The target is a cupin 2 conserved barrel domain-containing protein. The site considered here spans strands, loops and a helical stretch, and mixes charged side chains with aromatic and small nonpolar ones.

Target sequence: MKKPFRYFKDLRGEIQKFSCKGAEFNLIFTKKGAYRSGDVHKSAQYDIILKGGFEITMRKGKKNVKIRAGKNRLVVIPKNTPHLFRAMKDSVMIEWWDGKFEAAYYMPYRKIVEESIARAKKGR

The binder is a nanobody that starts as: QVQLQESGGGLVQAGGSLRLSCAASGSIFSSYNTGWYRQAPGKQREFVAISFGGDPKYAGSVKGRFTISRDNAKNTVYLQMNSLEPEDTAVYYCNVRGDDFSYWGQGTQVTVSA

This is the structural model for those sequences.
Amino acid sequence: MKKPFRYFKDLRGEIQKFSCKGAEFNLIFTKKGAYRSGDVHKSAQYDIILKGGFEITMRKGKKNVKIRAGKNRLVVIPKNTPHLFRAMKDSVMIEWWDGKFEAAYYMPYRKIVEESIARAKKGR
Amino acid sequence: QVQLQESGGGLVQAGGSLRLSCAASGSIFSSYNTGWYRQAPGKQREFVAISFGGDPKYAGSVKGRFTISRDNAKNTVYLQMNSLEPEDTAVYYCNVRGDDFSYWGQGTQVTVSA
């Protein structure tokens, strides 16, 4: 039985990273109302929602496109598509890419994530 | 935790060059994304450059003028800025992230005079 090789925890919950035979994936726990991502990847991203649900915003051209995804749904974020996740409930998802992990922030979305984290720290 | 310290900013005339450095406390593994962002007065912080696996990506406004690089032995990320323009005036921030964490430096001021 393998342990995660990297583990990160903050006020939003936690991310556990696993590797098996060269494949890497994340198990992500996110508290209701928390934001994640605010970035873009050269590779397509895949998320399966195991519990709860997310509102997912994607930047397609000049438009923000929102979808909602709940338990047992596969979400596909196309390559080069800025995206933002907000947990509508306490949520769990598995996340991976069709290439190596790499990311740049899309600052209009990442600002939302970082401001939300800052507000949560002050409310403690 | 990783702490980042930028240096190399300053005042330079248009057409000039600067080299920014970002020193990290602790090891920056090759699997981490490293990048540079900037924020001009009254504007939103914006992407400048990212390096991942030796395949860099640049914002359109700096492509061909800026080069991101990394010295693993010195645990340091660089931004070589050539042909500087007044519009490049900003605070420049170093960023290091994996998929489970993100670290920002405190920033270094770059001012490009006409």

Numbering runs sequentially along each chain and follows no antibody scheme. Every structure and binding outcome here is computed rather than measured.

## Variant 1: Gly53Thr and Gly98Leu

The binder is changed by Gly53Thr in CDR2 and Gly98Leu in CDR3, and what follows is a predicted enhancement of binding. The starting nanobody cannot be placed reliably on the target. Now Leu98 rests against target Phe8, while Thr53 finds no lasting partner. The hydrophobic contact is a plausible source of the gain, but neither mutation is tested alone. Both enter the working design.

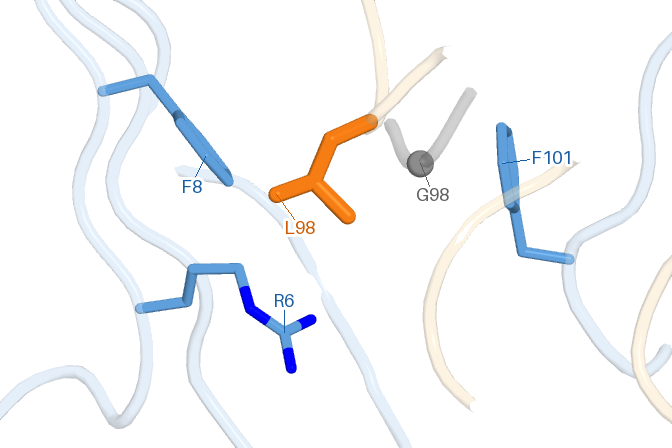
Gly98Leu, with the old side chain in gray, the new one in orange, and target Arg6, Phe8 and Phe101 in blue. Throughout, dashed lines are the polar contacts of just the one model drawn; a bond that most other predictions lack is treated as absent in the text.

## Variant 2: Lys57Arg and Asp99Gly

Introduced together, Lys57Arg in CDR2 and Asp99Gly in CDR3 give a greatly improved predicted affinity. Arg57 keeps the lysine's contact with target Lys42 and adds a salt bridge to target Glu102. Position 99 gives up a salt bridge to target Lys17 and only grazes target Phe8. Arginine's longer reach may help, as may glycine's backbone freedom. Both are carried forward.

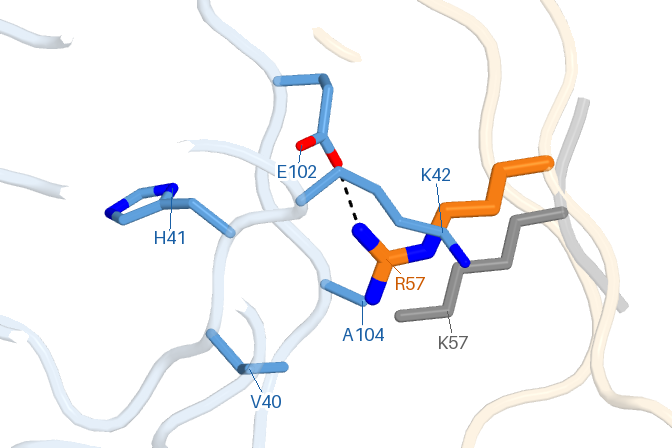
Lys57Arg beside target His41, Lys42 and Glu102.

## Variant 3: Asp100Trp

If Asp100Trp is made in CDR3, binding is likely to be far poorer. Asp100 forms salt bridges with target Arg12, Arg36 and Arg110 and hydrogen bonds to the backbone of target Ser37, although it lies near the like-charged target Asp39. With tryptophan, no dependable binding mode emerges. The large ring may fit too badly to repay the lost polar contacts, and the mutation is dropped.

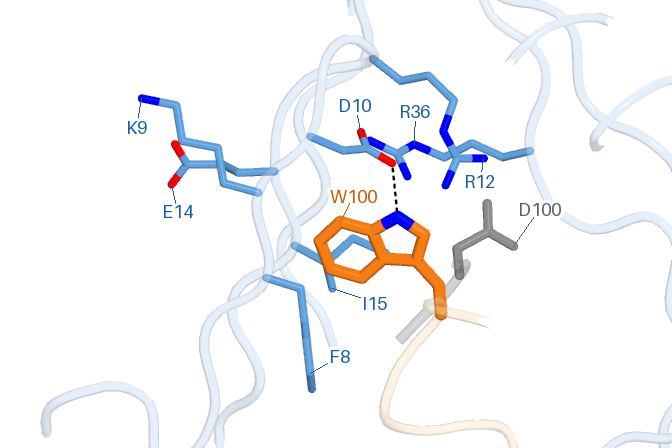
Asp100Trp among target Phe8, Arg12, Ile15 and Arg36.

## Variant 4: Asp100Phe and Ser102Asn

Under Asp100Phe and Ser102Asn, both in CDR3, modelled binding is much worse. Phenylalanine removes the charge facing the target's arginines, and asparagine replaces a serine that hydrogen bonds to target Tyr105 and Glu114. The binder's placement becomes uncertain, and either change could be responsible. Neither is kept.

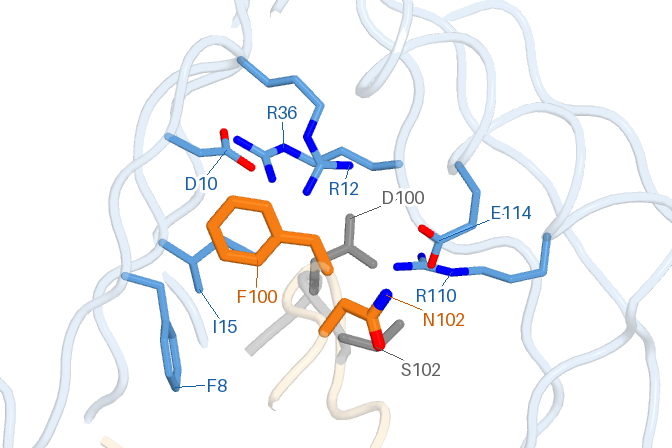
Asp100Phe and Ser102Asn with target Arg12, Arg36, Arg110 and Glu114.

## Variant 5: Phe101Trp

The binder's CDR3 is changed by Phe101Trp, and a severe impairment of binding is predicted. The phenylalanine lies against target Ile117, whereas the tryptophan variant has no well-defined position on the target. Both residues are aromatic, so the extra bulk is a reasonable suspect. Phenylalanine stays.

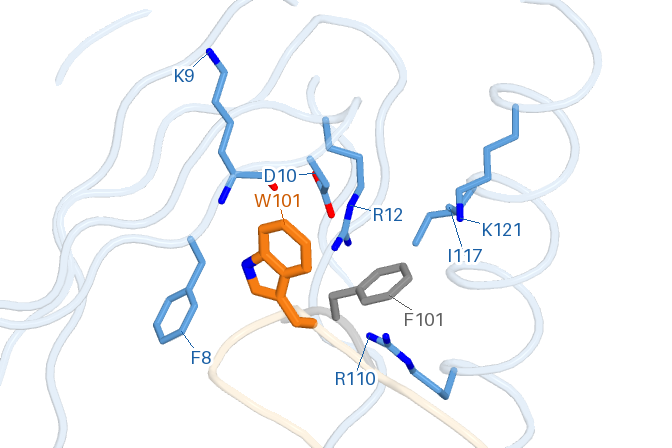
Phe101Trp laid onto the working design's pose, near target Phe8, Asp10 and Ile117.

## Variant 6: Ser31Asp and Phe101Asn

Introduced into the binder, Ser31Asp in CDR1 and Phe101Asn in CDR3 leave computed affinity roughly conserved. Position 31 trades a hydrogen bond with target Arg6 for a salt bridge. Asn101 loses target Ile117 and only brushes target Asp10, Arg12 and Tyr105, while binder Asp55 loses its salt bridge to target Lys100. Gains and losses may cancel, and the working design is unchanged.

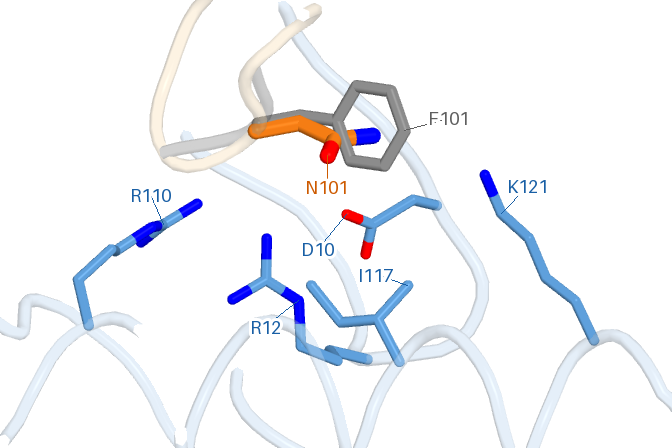
Phe101Asn with target Asp10, Arg12 and Ile117.

## Variant 7: Ser31Tyr and Ile50Glu

If Ser31Tyr in CDR1 and Ile50Glu in CDR2 are made, binding is expected to be far poorer. Ser31 hydrogen bonds to target Arg6, and Ile50 covers target Ala103 and Ala104. The variant yields no trustworthy complex and is set aside. Burying a charge against alanines is probably costly, though the tyrosine may also interfere.

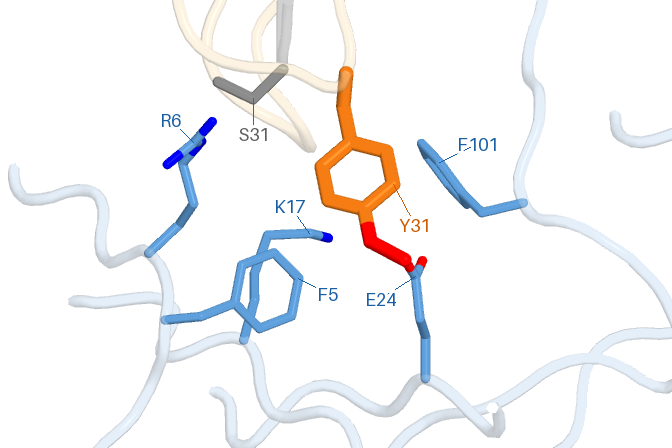
Ser31Tyr near target Phe5, Arg6 and Glu24.

## Variant 8: Ser31Trp and Ser102Trp

Under Ser31Trp and Ser102Trp, predicted binding is much worse. Both serines make hydrogen bonds, Ser31 to target Arg6 and Ser102 to target Tyr105 and Glu114. With tryptophans there, the binder cannot be docked with confidence, suggesting that at least one position needs a small polar residue. Both serines stay.

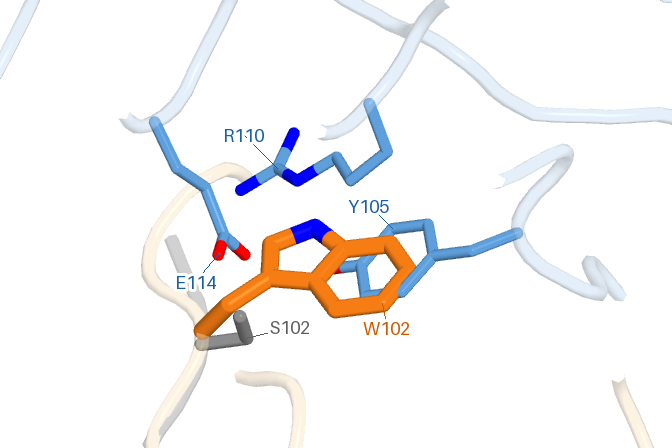
Ser102Trp laid onto the working design's pose, with target Tyr105, Arg110 and Glu114.

## Variant 9: Asp100Pro

The binder is changed by Asp100Pro, and modelled binding is enhanced. The aspartate's salt bridges disappear, along with its closeness to target Asp39, and proline settles against target Phe8 and Ile15. Tryptophan also removed the charge, so relief of repulsion is not a sufficient explanation. Proline's compact ring may fit this nonpolar patch while stiffening the loop. It joins the working design.

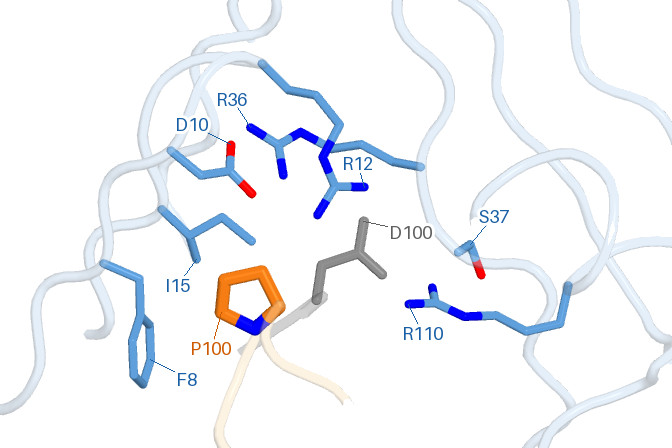
Asp100Pro with target Phe8, Arg12, Ile15 and Arg36.

## Variant 10: Thr34Met and Gly99Asp

Introduced together, Thr34Met in CDR1 and Gly99Asp in CDR3 give a badly compromised predicted affinity. Neither residue at position 34 holds a contact with the target. Asp99 skims target Phe8, as glycine does, and also target Lys17 and Phe101. Elsewhere, binder Phe52 loses its packing against target Ala103, which suggests an indirect disturbance. The pair is rejected.

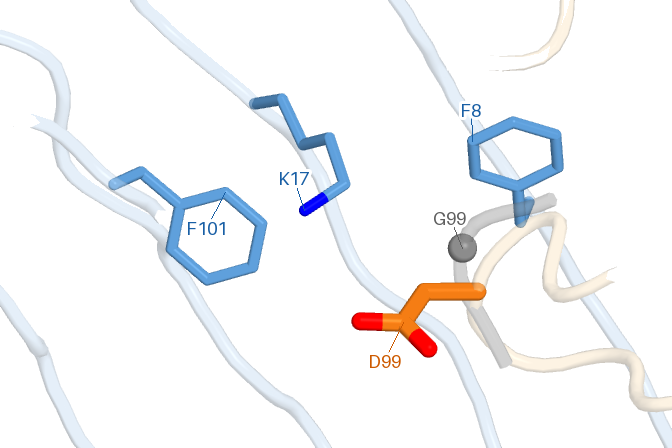
Gly99Asp near target Phe8, Lys17 and Phe101.

## Variant 11: Arg97Leu

If Arg97Leu is made in CDR3, binding is predicted to be far poorer. Leucine preserves the packing against target Tyr105 but cannot replace arginine's salt bridge to target Asp39. Because this mutation comes alone, it is good evidence that the charge pair matters. Arg97 is retained.

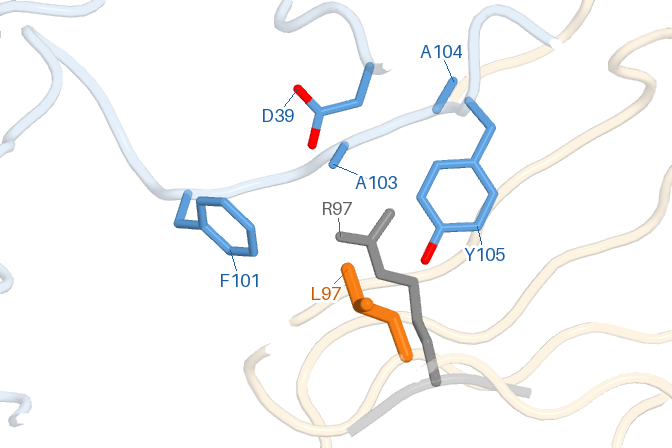
Arg97Leu beside target Asp39 and Tyr105.

## Variant 12: Asp55Gly and Gly99Asp

Under Asp55Gly in CDR2 and Gly99Asp in CDR3, computed binding is much worse. Position 55 has no stable target partner in either the working design or the variant. Asp99 regains its salt bridge to target Lys17, yet binder Phe52 loses contact with target Phe101 and Ala103. Both variants that restore Asp99 disturb Phe52, which casts suspicion on the aspartate without isolating it. Neither mutation is kept.

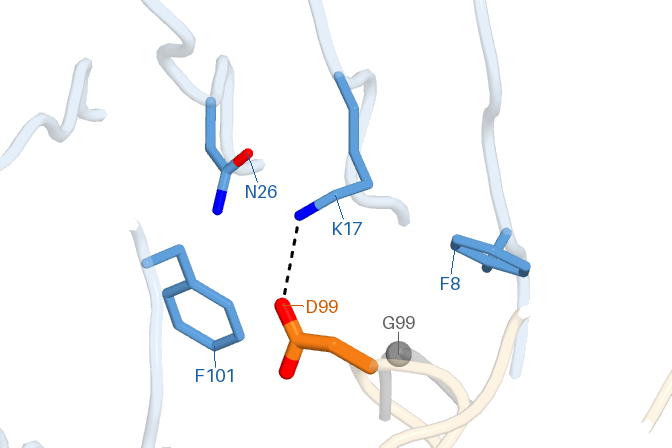
Gly99Asp with target Phe8, Lys17, Asn26 and Phe101.

## Variant 13: Phe52Pro and Pro100Gly

The binder is changed by Phe52Pro in CDR2 and Pro100Gly in CDR3, with a large predicted impairment of binding. Phe52 lies across target Phe101, Glu102 and Ala103, and Pro100 meets target Phe8 and Ile15. Stripping nonpolar surface from both places may be why no clear binding mode remains. The working design stands.

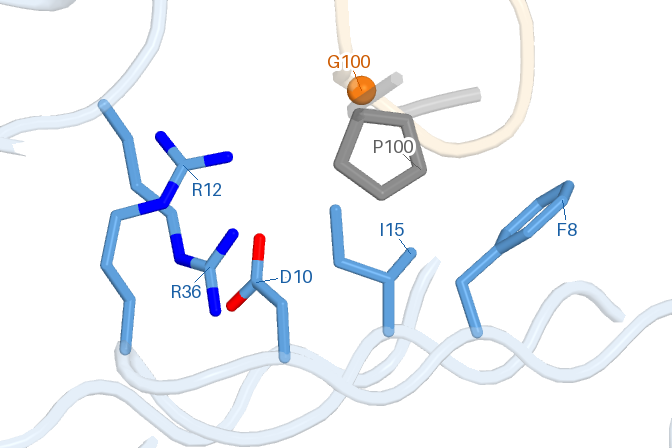
Pro100Gly laid onto the working design's pose, near target Phe8, Arg12 and Ile15.

## Variant 14: Leu98Gly and Phe101Met

Introduced into CDR3, Leu98Gly and Phe101Met give a heavily compromised modelled affinity. Both original residues press against target Phe8, and binder Phe101 also touches target Asp10 in the current working design. The variant cannot be positioned reliably, perhaps because it covers that aromatic ring less well. It is discarded.

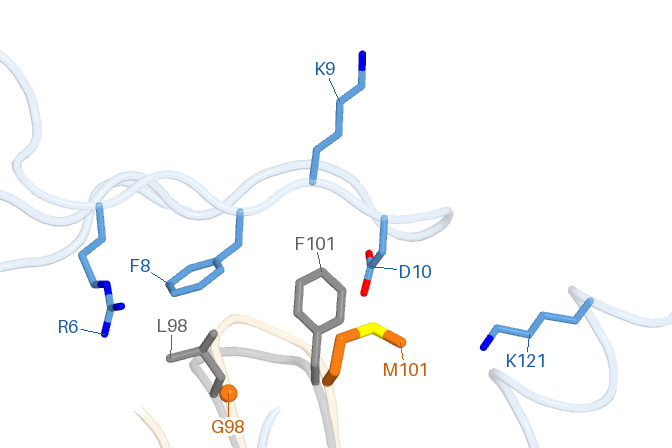
Leu98Gly and Phe101Met laid onto the working design's pose, with target Arg6, Phe8 and Asp10.

## Variant 15: Gly54Asp and Gly99Ser

If Gly54Asp in CDR2 and Gly99Ser in CDR3 are made, far poorer binding is expected. Gly54 has no persistent target contact and Gly99 hardly reaches target Phe8, so contacts do not explain why the complex becomes uncertain. One loop or both may need a backbone shape that glycine allows. Both glycines stay.

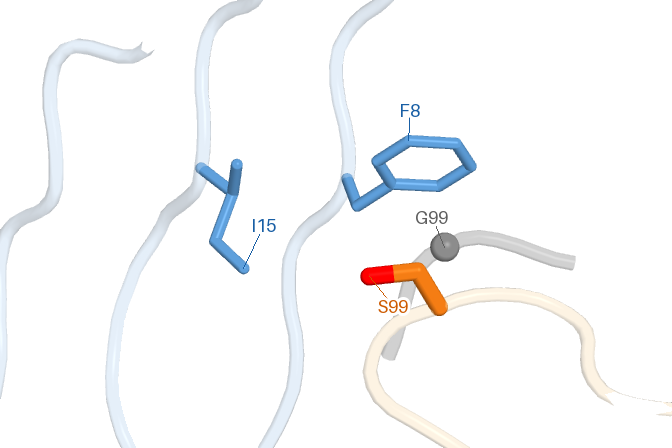
Gly99Ser laid onto the working design's pose, near target Phe8 and Ile15.

## Variant 16: Leu98Phe and Pro100Tyr

Under Leu98Phe and Pro100Tyr in CDR3, predicted binding is much worse. Both positions still meet target Phe8, and Tyr100 keeps the contact with target Ile15 while adding a hydrogen bond to target Asn26. The contacts do not account for the decline, though added bulk or lost rigidity might. Neither mutation is adopted.

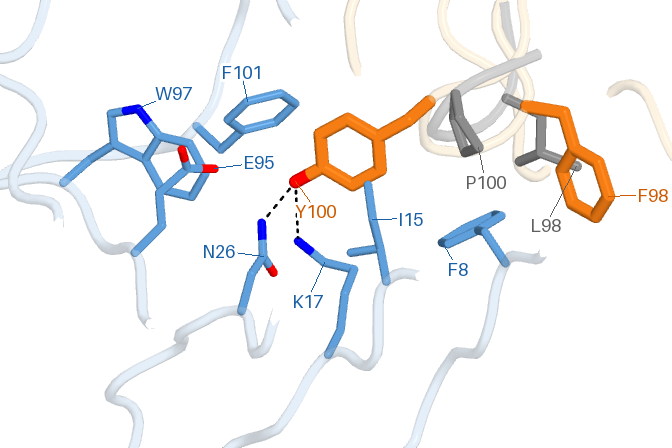
Leu98Phe and Pro100Tyr with target Phe8, Ile15 and Asn26.

## The final design

The best design is variant 9, which carries Gly53Thr, Lys57Arg, Gly98Leu, Asp99Gly and Asp100Pro. It is predicted to bind far better than the starting nanobody, with a confidently modelled interface.

Final sequence: QVQLQESGGGLVQAGGSLRLSCAASGSIFSSYNTGWYRQAPGKQREFVAISFTGDPRYAGSVKGRFTISRDNAKNTVYLQMNSLEPEDTAVYYCNVRLGPFSYWGQGTQVTVSA

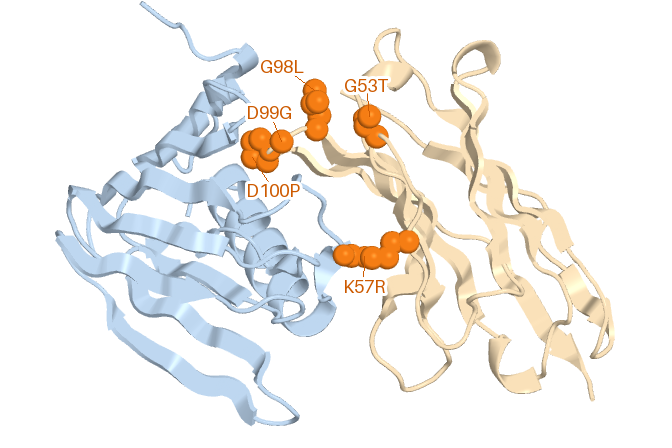
The final complex, with the target in pale blue, the binder in pale orange and side chains that differ from the start as orange spheres.

## What this target wants

The predictions favor nonpolar cover for target Phe8 from binder Leu98, Pro100 and Phe101, with the proline also reaching target Ile15. They favor a positive Arg97 opposite target Asp39, and a small hydrogen-bonding Ser102 beside target Tyr105 and Glu114.

In CDR2, the favored arrangement sets hydrophobic Ile50 and Phe52 along target residues 101 to 104 and pairs Arg57 with target Glu102, although these positions were only changed alongside others. Framework residues Tyr37, Arg45, Phe47 and Trp104, never varied, complete the interface around target Ala104, Tyr105, Met107 and Glu114.

The predictions disfavor large aromatics at binder position 100, tryptophan at 101 and loss of the charge at 97. Paired mutations also caution against a charge at 50, a larger residue at 102 and replacing the glycines at 54 and 99.